# An antibody Fv against citrate lyase acyl carrier protein

The site on this bacterial citrate lyase acyl carrier protein posed a problem of mixed chemistry. Its strands displayed a small hydrophobic patch among glutamates and lysines, and a neighboring loop carried another glutamate. A binder has to cover such a patch while compensating any charged groups that it takes out of water.

Target sequence: MEERRITKIAKAGSVESNDILIMMSPGEGSLEVEIESVVYKQFGDSIRKVILDTLAEEGIKDAKVIAKDKGALDFTIRARVKTCIKRGIENEL

Starting Fv: VH: QVQLVQSGAEVKKPGASVKVSCKASGYTFEIKNAHWVRQAPGQGLEWMGRITKKGGDTKYAPRLQDRVTMTRDTSTSTVYMELSSLRSEDTAVYYCARPLGDDNSGMAVWGQGTTVTVSS VL: DVVMTQSPLSLPVTLGQPASISCKSSQSLLGLLLFYGMNWFQQRPGQSPRRLIYKATNRDSGVPDRFSGSGSGTDFTLKISRVEAEDVGVYYCMQRFAPLYTFGQGTRLEIK

Structure prediction before any mutation:
Amino acid sequence: MEERRITKIAKAGSVESNDILIMMSPGEGSLEVEIESVVYKQFGDSIRKVILDTLAEEGIKDAKVIAKDKGALDFTIRARVKTCIKRGIENEL
Amino acid sequence: QVQLVQSGAEVKKPGASVKVSCKASGYTFEIKNAHWVRQAPGQGLEWMGRITKKGGDTKYAPRLQDRVTMTRDTSTSTVYMELSSLRSEDTAVYYCARPLGDDNSGMAVWGQGTTVTVSS
Amino acid sequence: DVVMTQSPLSLPVTLGQPASISCKSSQSLLGLLLFYGMNWFQQRPGQSPRRLIYKATNRDSGVPDRFSGSGSGTDFTLKISRVEAEDVGVYYCMQRFAPLYTFGQGTRLEIK
């Protein structure tokens, strides 16, 4: 997968129940992923894996990512991450 | 425990260039991003720029971007900051700073500082 | 560019009393991103800066628990619950989530 770069601040999703808010900004040579979740203790590793897997599938190796989860399902997490990437890549609009 | 050791003090004339080095050493050695921050006498901290751990990609403060160059020698774990066309306003202590652990962009570890004096 | 404004710039404090330093961002759009990019530094007289707080609330290793960080939106605070003589120095906030890193002007803490 060719590497793609986040070039601007972007967000997707919401802080509503069963959703996740994803925010991204340009990185500094690596992925920095911060997760806040109402179910962090039980599902934090699972949420992190879905976020990281989706970033990898989309070719993102360099970004700052903040996720605020309110119990989102995996497919919702993936959808929000993909949308946020699209919004963060200036040339893909 | 990581230590950052910077090159010694320098005295320069206006119009000259200065190149300051910053070498990482210690128990846990790892190539990391590096930042340069300067502090003029009696003044606050000014971020100058950073160089990434991989590929040496740079980002500079806009006020300095035409005069500053940051480079890296990964074989010696050393980063360099060169400032050209020096002016008296460039008199300052120059610090390097690097992240620790998984924080690839932070400024957890600081060098001892290098005093650069620009005088006619 | 994101401007970080500290207040007060000079903070004389009696030993054993609390101290509070404010840092405000010029950019309201950063919100939660600014929170996770907020750092606080201490510079004792004649020394290099030392990071105290990262991600707005997390103490670095070796930082006494009398130091705490808080904040939301554009407003952030560093608190010292009980000032000790070794706390004399200048304190800087810094944001790193925008493309550039920016420091506040510094707050000089002195014992009166």

All structures and outcomes here were computed predictions, with nothing measured at the bench. Numbering runs sequentially along each chain rather than by an antibody scheme. Binder residues are marked heavy or light, and unmarked residues belong to the target.

## The light chain over the strands

Step 1 was light Y36G, at a CDR-L1 tyrosine that lay against E34 and I66 and hydrogen-bonded to E36. When it was introduced into the starting design, predicted binding was greatly weakened. The variant could not be placed reliably, leaving its contacts unknown, but glycine presumably removed cover from the strands and made the loop more flexible.

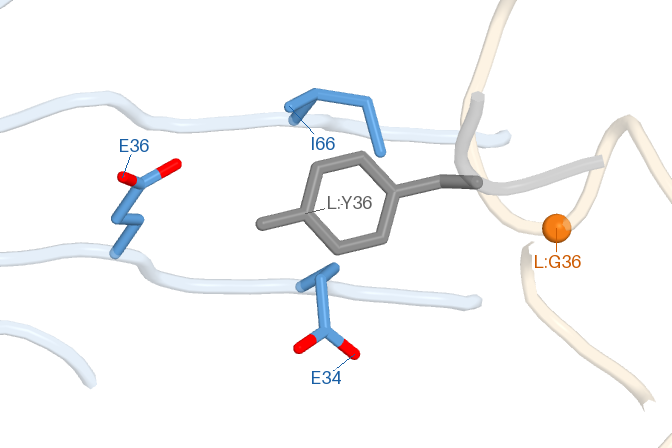
Light Y36G laid onto the earlier design's pose near E34, E36 and I66, with the old side chain gray, the new residue orange and the target blue. Here and below, any dashes link polar atoms that lie close in one sampled model; the discussion ignores those that don't recur across predictions.

Step 2, light F97Y, added a hydroxyl to a CDR-L3 ring with no consistent target contact. With this substitution, the binder's predicted hold was about the same. The tyrosine met K64 and I66, hydrogen-bonded to E32 and made a backbone hydrogen bond to S25. These gains may only have repaid the cost of desolvation.

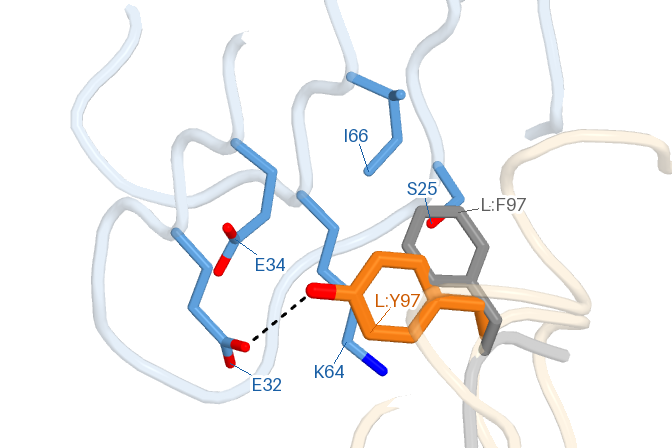
Light F97Y with target S25, E32, E34, K64 and I66.

Step 3 replaced the same unengaged phenylalanine through light F97L. If tested, it was expected to come out level with the running best. Leucine found no lasting partner either, although light Y36 now also rested against E36. The position seemed tolerant in this setting, and the starting design stayed in place.

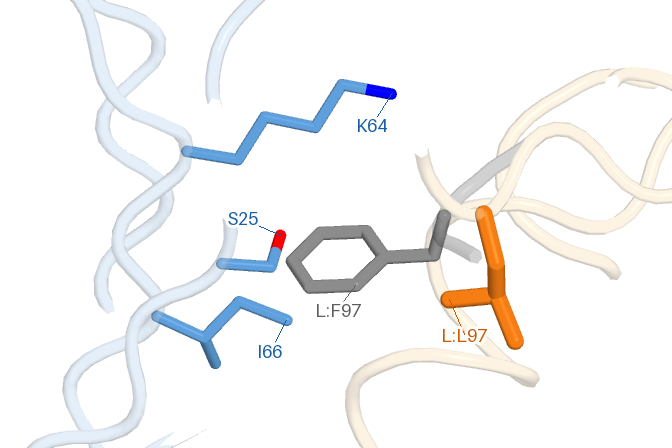
Light F97L with target S25, K64 and I66.

## CDR-H2 and the hydrophobic patch

Step 4 combined heavy D57R in CDR-H2 with light L30Y in CDR-L1. The aspartate had only grazed R5, and the leucine had brushed I9 and M23. As modeled, the pair appeared to enhance binding, and it became the running best. The arginine formed a salt bridge with D62 while lying against the like-charged R5, the tyrosine settled onto I9, and light Y36 added packing against E36. Either charge pairing or better hydrophobic cover could have been responsible.

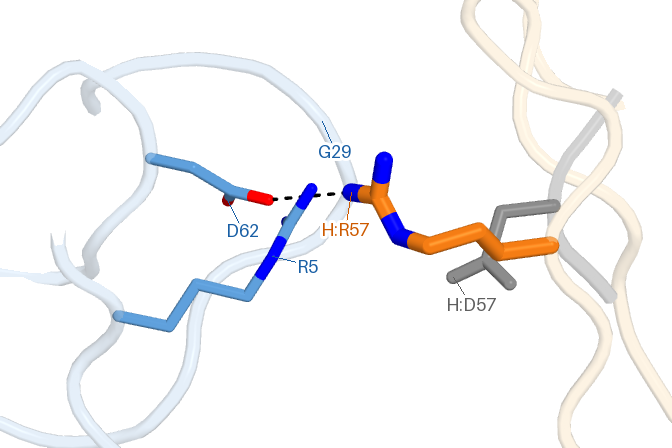
Heavy D57R with target R5, G29 and D62.

Step 5, light Y36R, put a cation where the tyrosine covered E34, E36 and I66 and hydrogen-bonded to E36. When it entered the running best, computed binding was weakened. Arginine paired with E34 and kept I66 but lost E36, while heavy T52 reached E28. A flexible salt bridge was apparently a poor exchange for the broad ring.

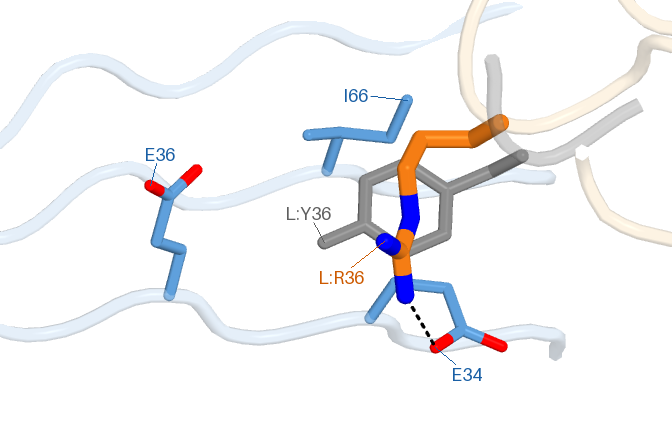
Light Y36R with target E34, E36 and I66.

Step 6, light L33F, enlarged a CDR-L1 leucine nestled among I9, M23, S25 and I66. With phenylalanine there, the modeled hold was essentially unchanged, and leucine stayed. The ring gave up I9 and added M24 and K64, which looked like an even trade.

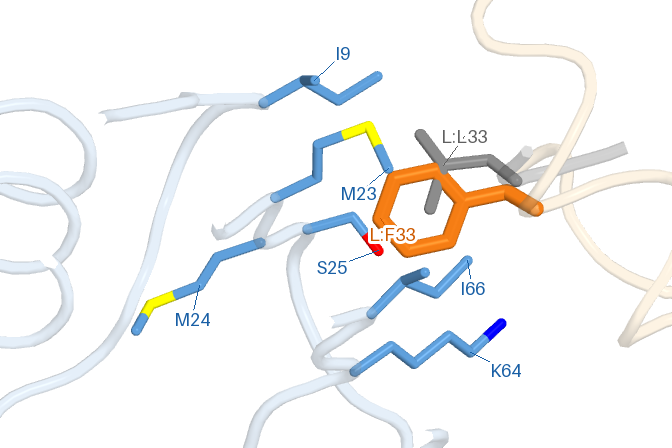
Light L33F with target I9, M23, M24, S25, K64 and I66.

## Around the E28 loop

Step 7 was heavy R50N, at a CDR-H2 arginine that lay along E28 and formed a salt bridge with it. The variant was predicted to finish level with the running best and was not kept. Asparagine hydrogen-bonded to E28, and heavy T52 also came against that glutamate, so a neutral donor seemed sufficient here.

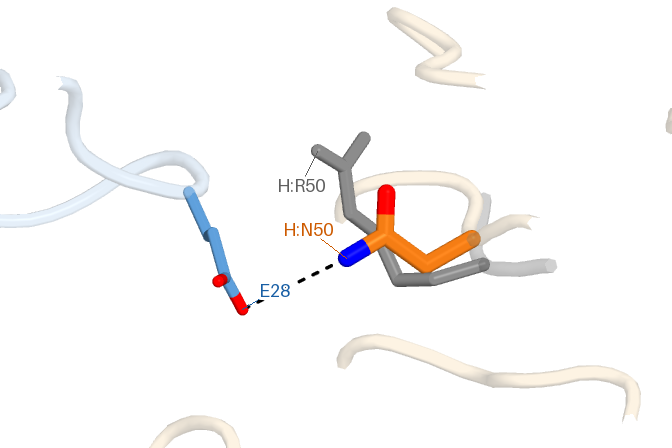
Heavy R50N with target E28.

Step 8, heavy N33Y, replaced a CDR-H1 asparagine that hydrogen-bonded to the backbone of E28. In the model, this appeared to impair binding severely. Tyrosine leaned on E28 and bonded to S30, but the backbone bond was gone, as were the heavy R50 salt bridge and the packing of light Y36 against E36. Heavy K54 also approached the like-charged K61. The bulky ring had probably shifted the fit well beyond its own position.

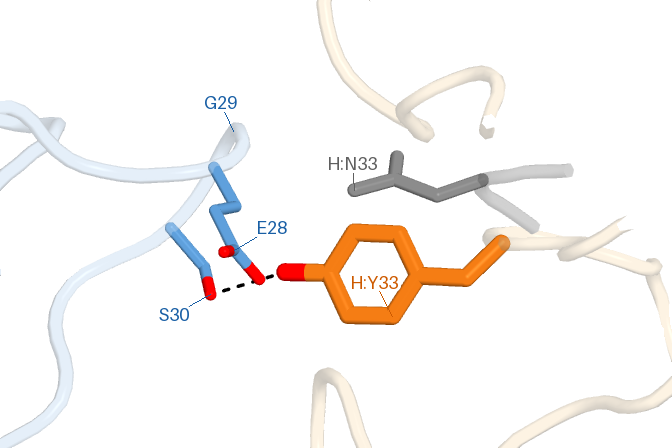
Heavy N33Y with target E28, G29 and S30.

Step 9, light Y101L, changed a CDR-L3 tyrosine that both flanked E28 and hydrogen-bonded to it. When leucine was introduced, predicted binding was weakened. It hardly reached E28, heavy R50 lost its salt bridge, and light L33 left I9. Scattered new contacts elsewhere apparently could not make up for a less well supported glutamate.

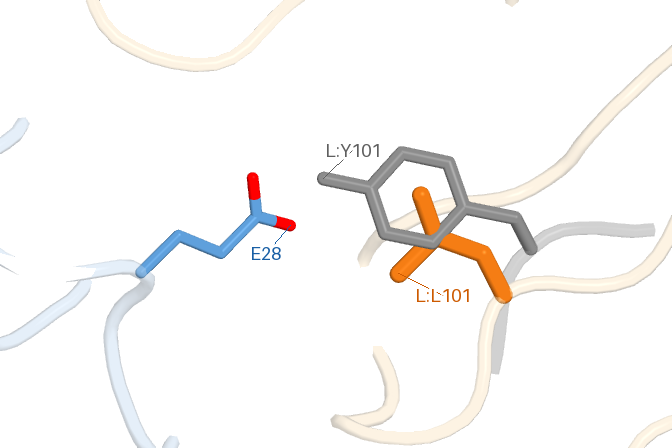
Light Y101L with target E28.

Step 10 was heavy S105K in CDR-H3, where serine touched E28 and hydrogen-bonded to E32. With lysine, the predicted hold tightened, and the substitution was carried forward. The contacts did not readily explain this, since lysine only skimmed E32, although heavy T52 gained contact with E28. A positive charge near several glutamates may have helped at longer range.

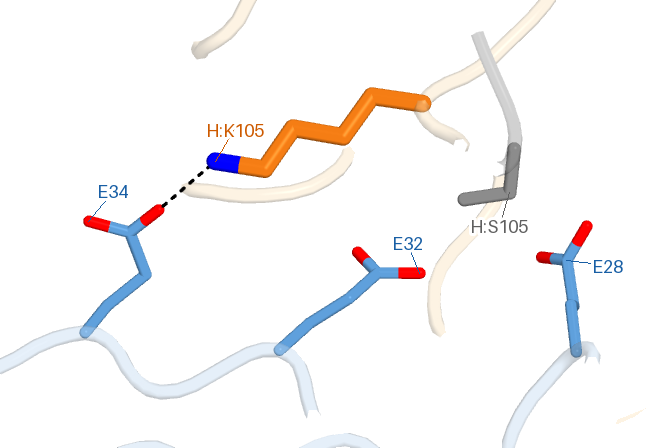
Heavy S105K with target E28, E32 and E34.

## The charged contacts of both chains

Step 11, light R96Y, removed a CDR-L3 arginine that formed salt bridges with E28 and E32 and a backbone hydrogen bond to K64, despite their like charges. If tested, the variant was expected to fall far behind the running best. No dependable bound arrangement emerged. The likeliest reason was that a neutral ring could not stand in for a cation shared between two carboxylates.

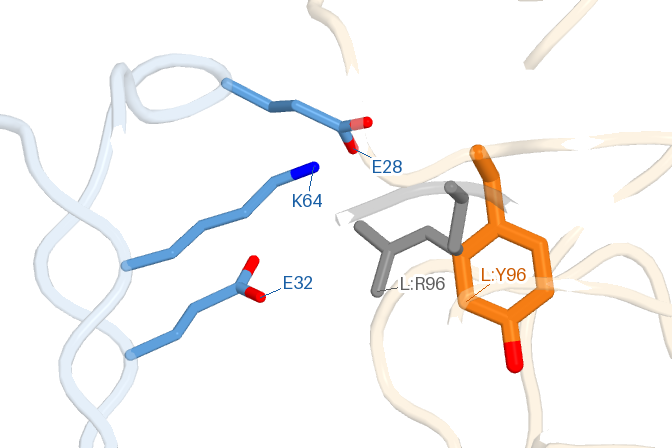
Light R96Y with target E28, E32 and K64.

Step 12 paired heavy R57Q with light Y101R. The old arginine had bridged to D62 and lain against R5, while the tyrosine had flanked and hydrogen-bonded to E28. As modeled, the pair appeared to impair binding badly. Glutamine lost D62 and scarcely met R5, and the new arginine paired with E28 but came close to K64. Light F97, by then engaged with S25, K64 and I66, left them for I9. The lost bridge, the repulsion and the displaced ring could each have contributed.

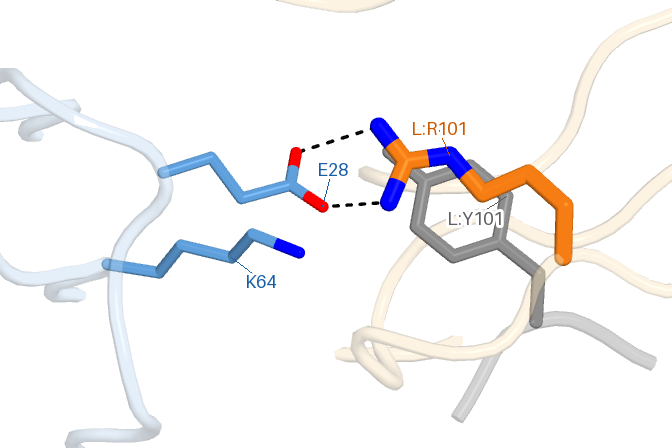
Light Y101R with target E28 and K64.

Step 13 joined heavy N33K, at the asparagine bonded to the E28 backbone, with light K55Y, at a CDR-L2 lysine that lay against E34 in a salt bridge. When both were introduced, computed binding was greatly weakened. The complex was too uncertain to read. Two polar anchors had plausibly been disturbed at once, but their shares could not be separated.

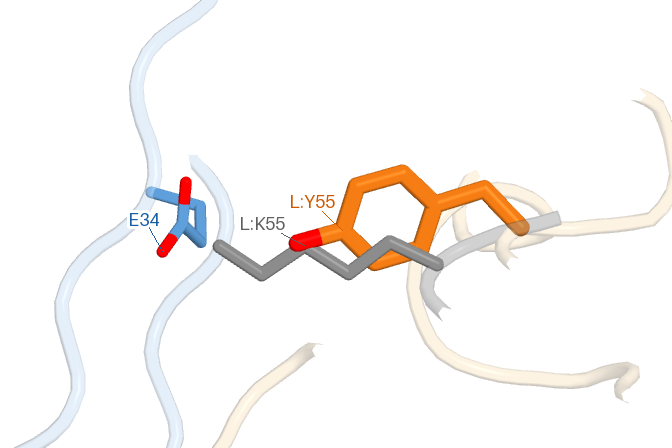
Light K55Y with target E34.

Step 14 combined heavy R57K with light F97L. The arginine had contacted D62 and R5, and the phenylalanine had covered K64 and I66 with a backbone hydrogen bond to S25. With this pair, the predicted hold loosened sharply. Neither new residue kept a stable contact, and light P99 lost I9. Light F97L alone had been neutral, which cast suspicion on the lysine, but the ring had been unengaged then, so either change could have mattered.

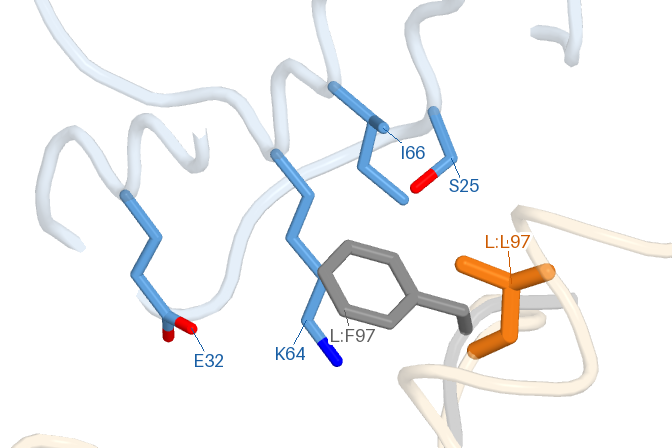
Light F97L with target S25, E32, K64 and I66.

## Packing across the strands and the loop

Step 15, light Y36F, took the hydroxyl from the tyrosine that spanned E34, E36 and I66 and hydrogen-bonded to E36. It was predicted to come out level with the running best, and tyrosine was retained. Phenylalanine kept E34 and I66 and let go of E36. Taken with the glycine and arginine variants, this suggested that the ring mattered more than its hydrogen bond.

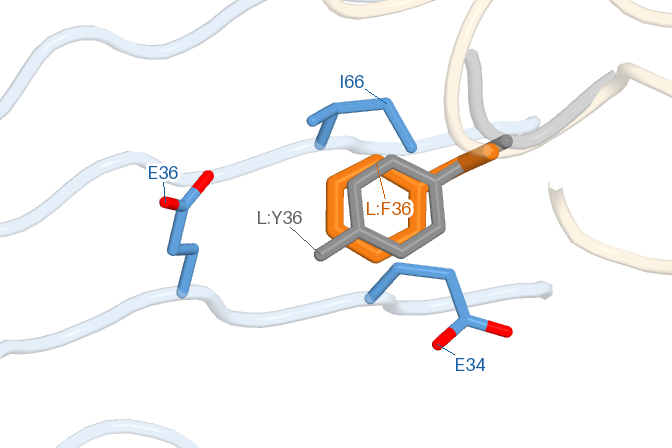
Light Y36F with target E34, E36 and I66.

Step 16 was light P99Q, at a CDR-L3 proline resting on I9. The modeled substitution appeared to enhance binding and joined the running best. Glutamine lay against P26 and E28, heavy K105 reached E28 and hydrogen-bonded to S30, and light Y30 extended to M23. In exchange, light R96 and light F97 lost their backbone hydrogen bonds, and the latter also left K64. Removing the proline's constraint may have let the Fv sit better against the target loop.

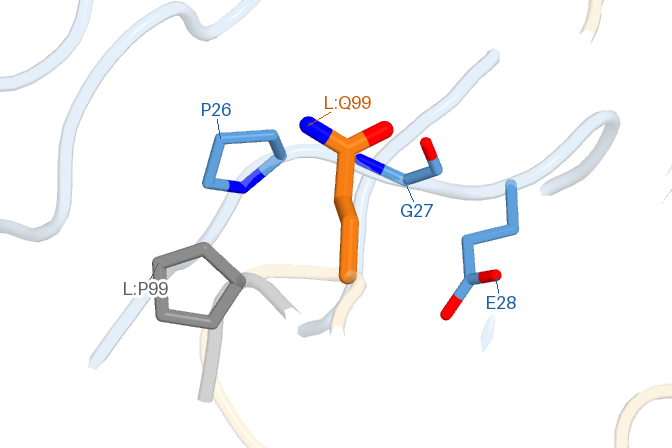
Light P99Q with target P26, G27 and E28, the old binder laid onto the new pose.

Step 17 combined heavy T52I, at a CDR-H2 threonine touching E28 and G29, with light L33F, at the leucine among I9, M23, S25 and I66. When both entered the running best, predicted binding was weakened. Isoleucine kept the same partners, phenylalanine again traded I9 for M24 and K64, and light Y30 lost M23. Because light L33F had been neutral alone, a greasier side chain beside E28 was the likelier cause, though the background had since changed.

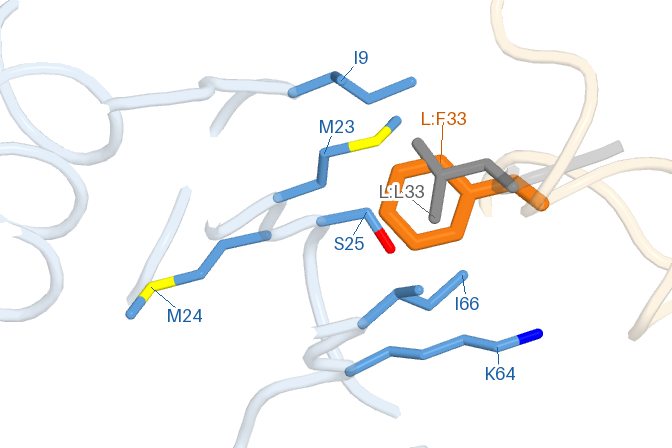
Light L33F with target I9, M23, M24, S25, K64 and I66.

Step 18, light Y30L, restored the original leucine where tyrosine covered I9 and M23. With this reversal, the computed hold loosened greatly. Leucine touched the same two residues and light L33 lost S25, a small change in contacts for so large an effect. The broader ring probably filled the space better. This supported a role for light L30Y in step 4, while the separate contribution of heavy D57R remained unknown.

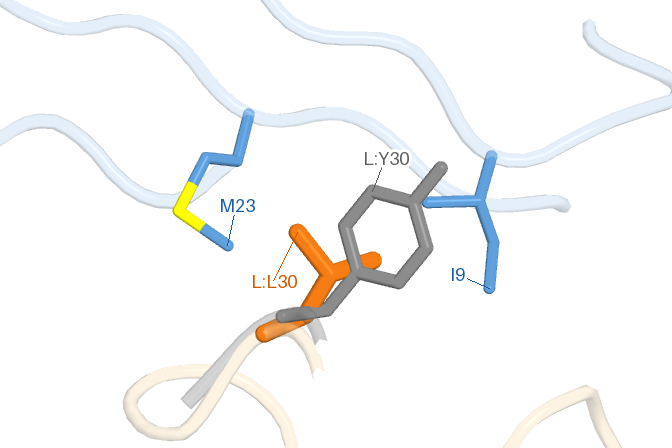
Light Y30L with target I9 and M23.

## The whole interface

The best design overall came from step 16 and carried heavy D57R, heavy S105K, light L30Y and light P99Q. It was predicted to bind far better than the start, with a confidently modeled interface.

Final Fv: VH: QVQLVQSGAEVKKPGASVKVSCKASGYTFEIKNAHWVRQAPGQGLEWMGRITKKGGRTKYAPRLQDRVTMTRDTSTSTVYMELSSLRSEDTAVYYCARPLGDDNKGMAVWGQGTTVTVSS VL: DVVMTQSPLSLPVTLGQPASISCKSSQSLYGLLLFYGMNWFQQRPGQSPRRLIYKATNRDSGVPDRFSGSGSGTDFTLKISRVEAEDVGVYYCMQRFAQLYTFGQGTRLEIK

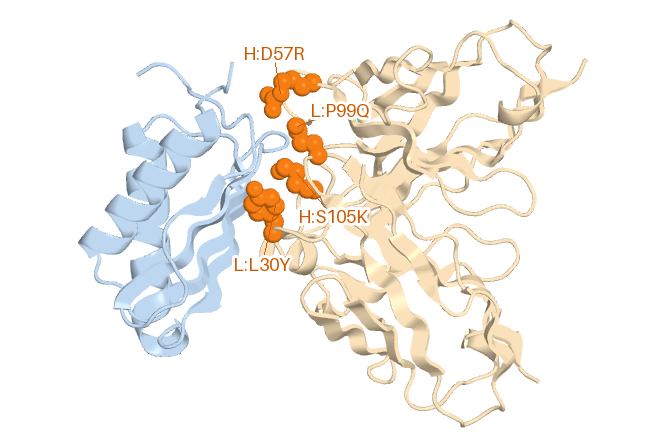
The final complex, with the target pale blue, the binder pale orange and the side chains that differ from the start as orange spheres.

Over the hydrophobic patch, the predictions favored tyrosine at light 30 against I9 and M23, and an aromatic ring at light 36 against E34 and I66, with the latter's hydroxyl optional. Light 33 accepted leucine or, as a single change, phenylalanine.

Around the acidic residues, they favored cations and hydrogen-bond donors: arginine at light 96 between E28 and E32, lysine at heavy 105, a compact asparagine at heavy 33 for the E28 backbone, and glutamine at light 99 and tyrosine at light 101 beside the same loop. Heavy 50 could be arginine or asparagine. The salt bridges from heavy R57 to D62 and light K55 to E34 looked worth keeping, although both positions were only changed in paired substitutions.

The predictions argued against removing the rings at light 30, 36 or 101, placing tyrosine at heavy 33 or light 96 and, less certainly, using isoleucine at heavy 52. Positive charge was not favored everywhere: the variants that exchanged an interface tyrosine for arginine gained a salt bridge and were still predicted to bind less well.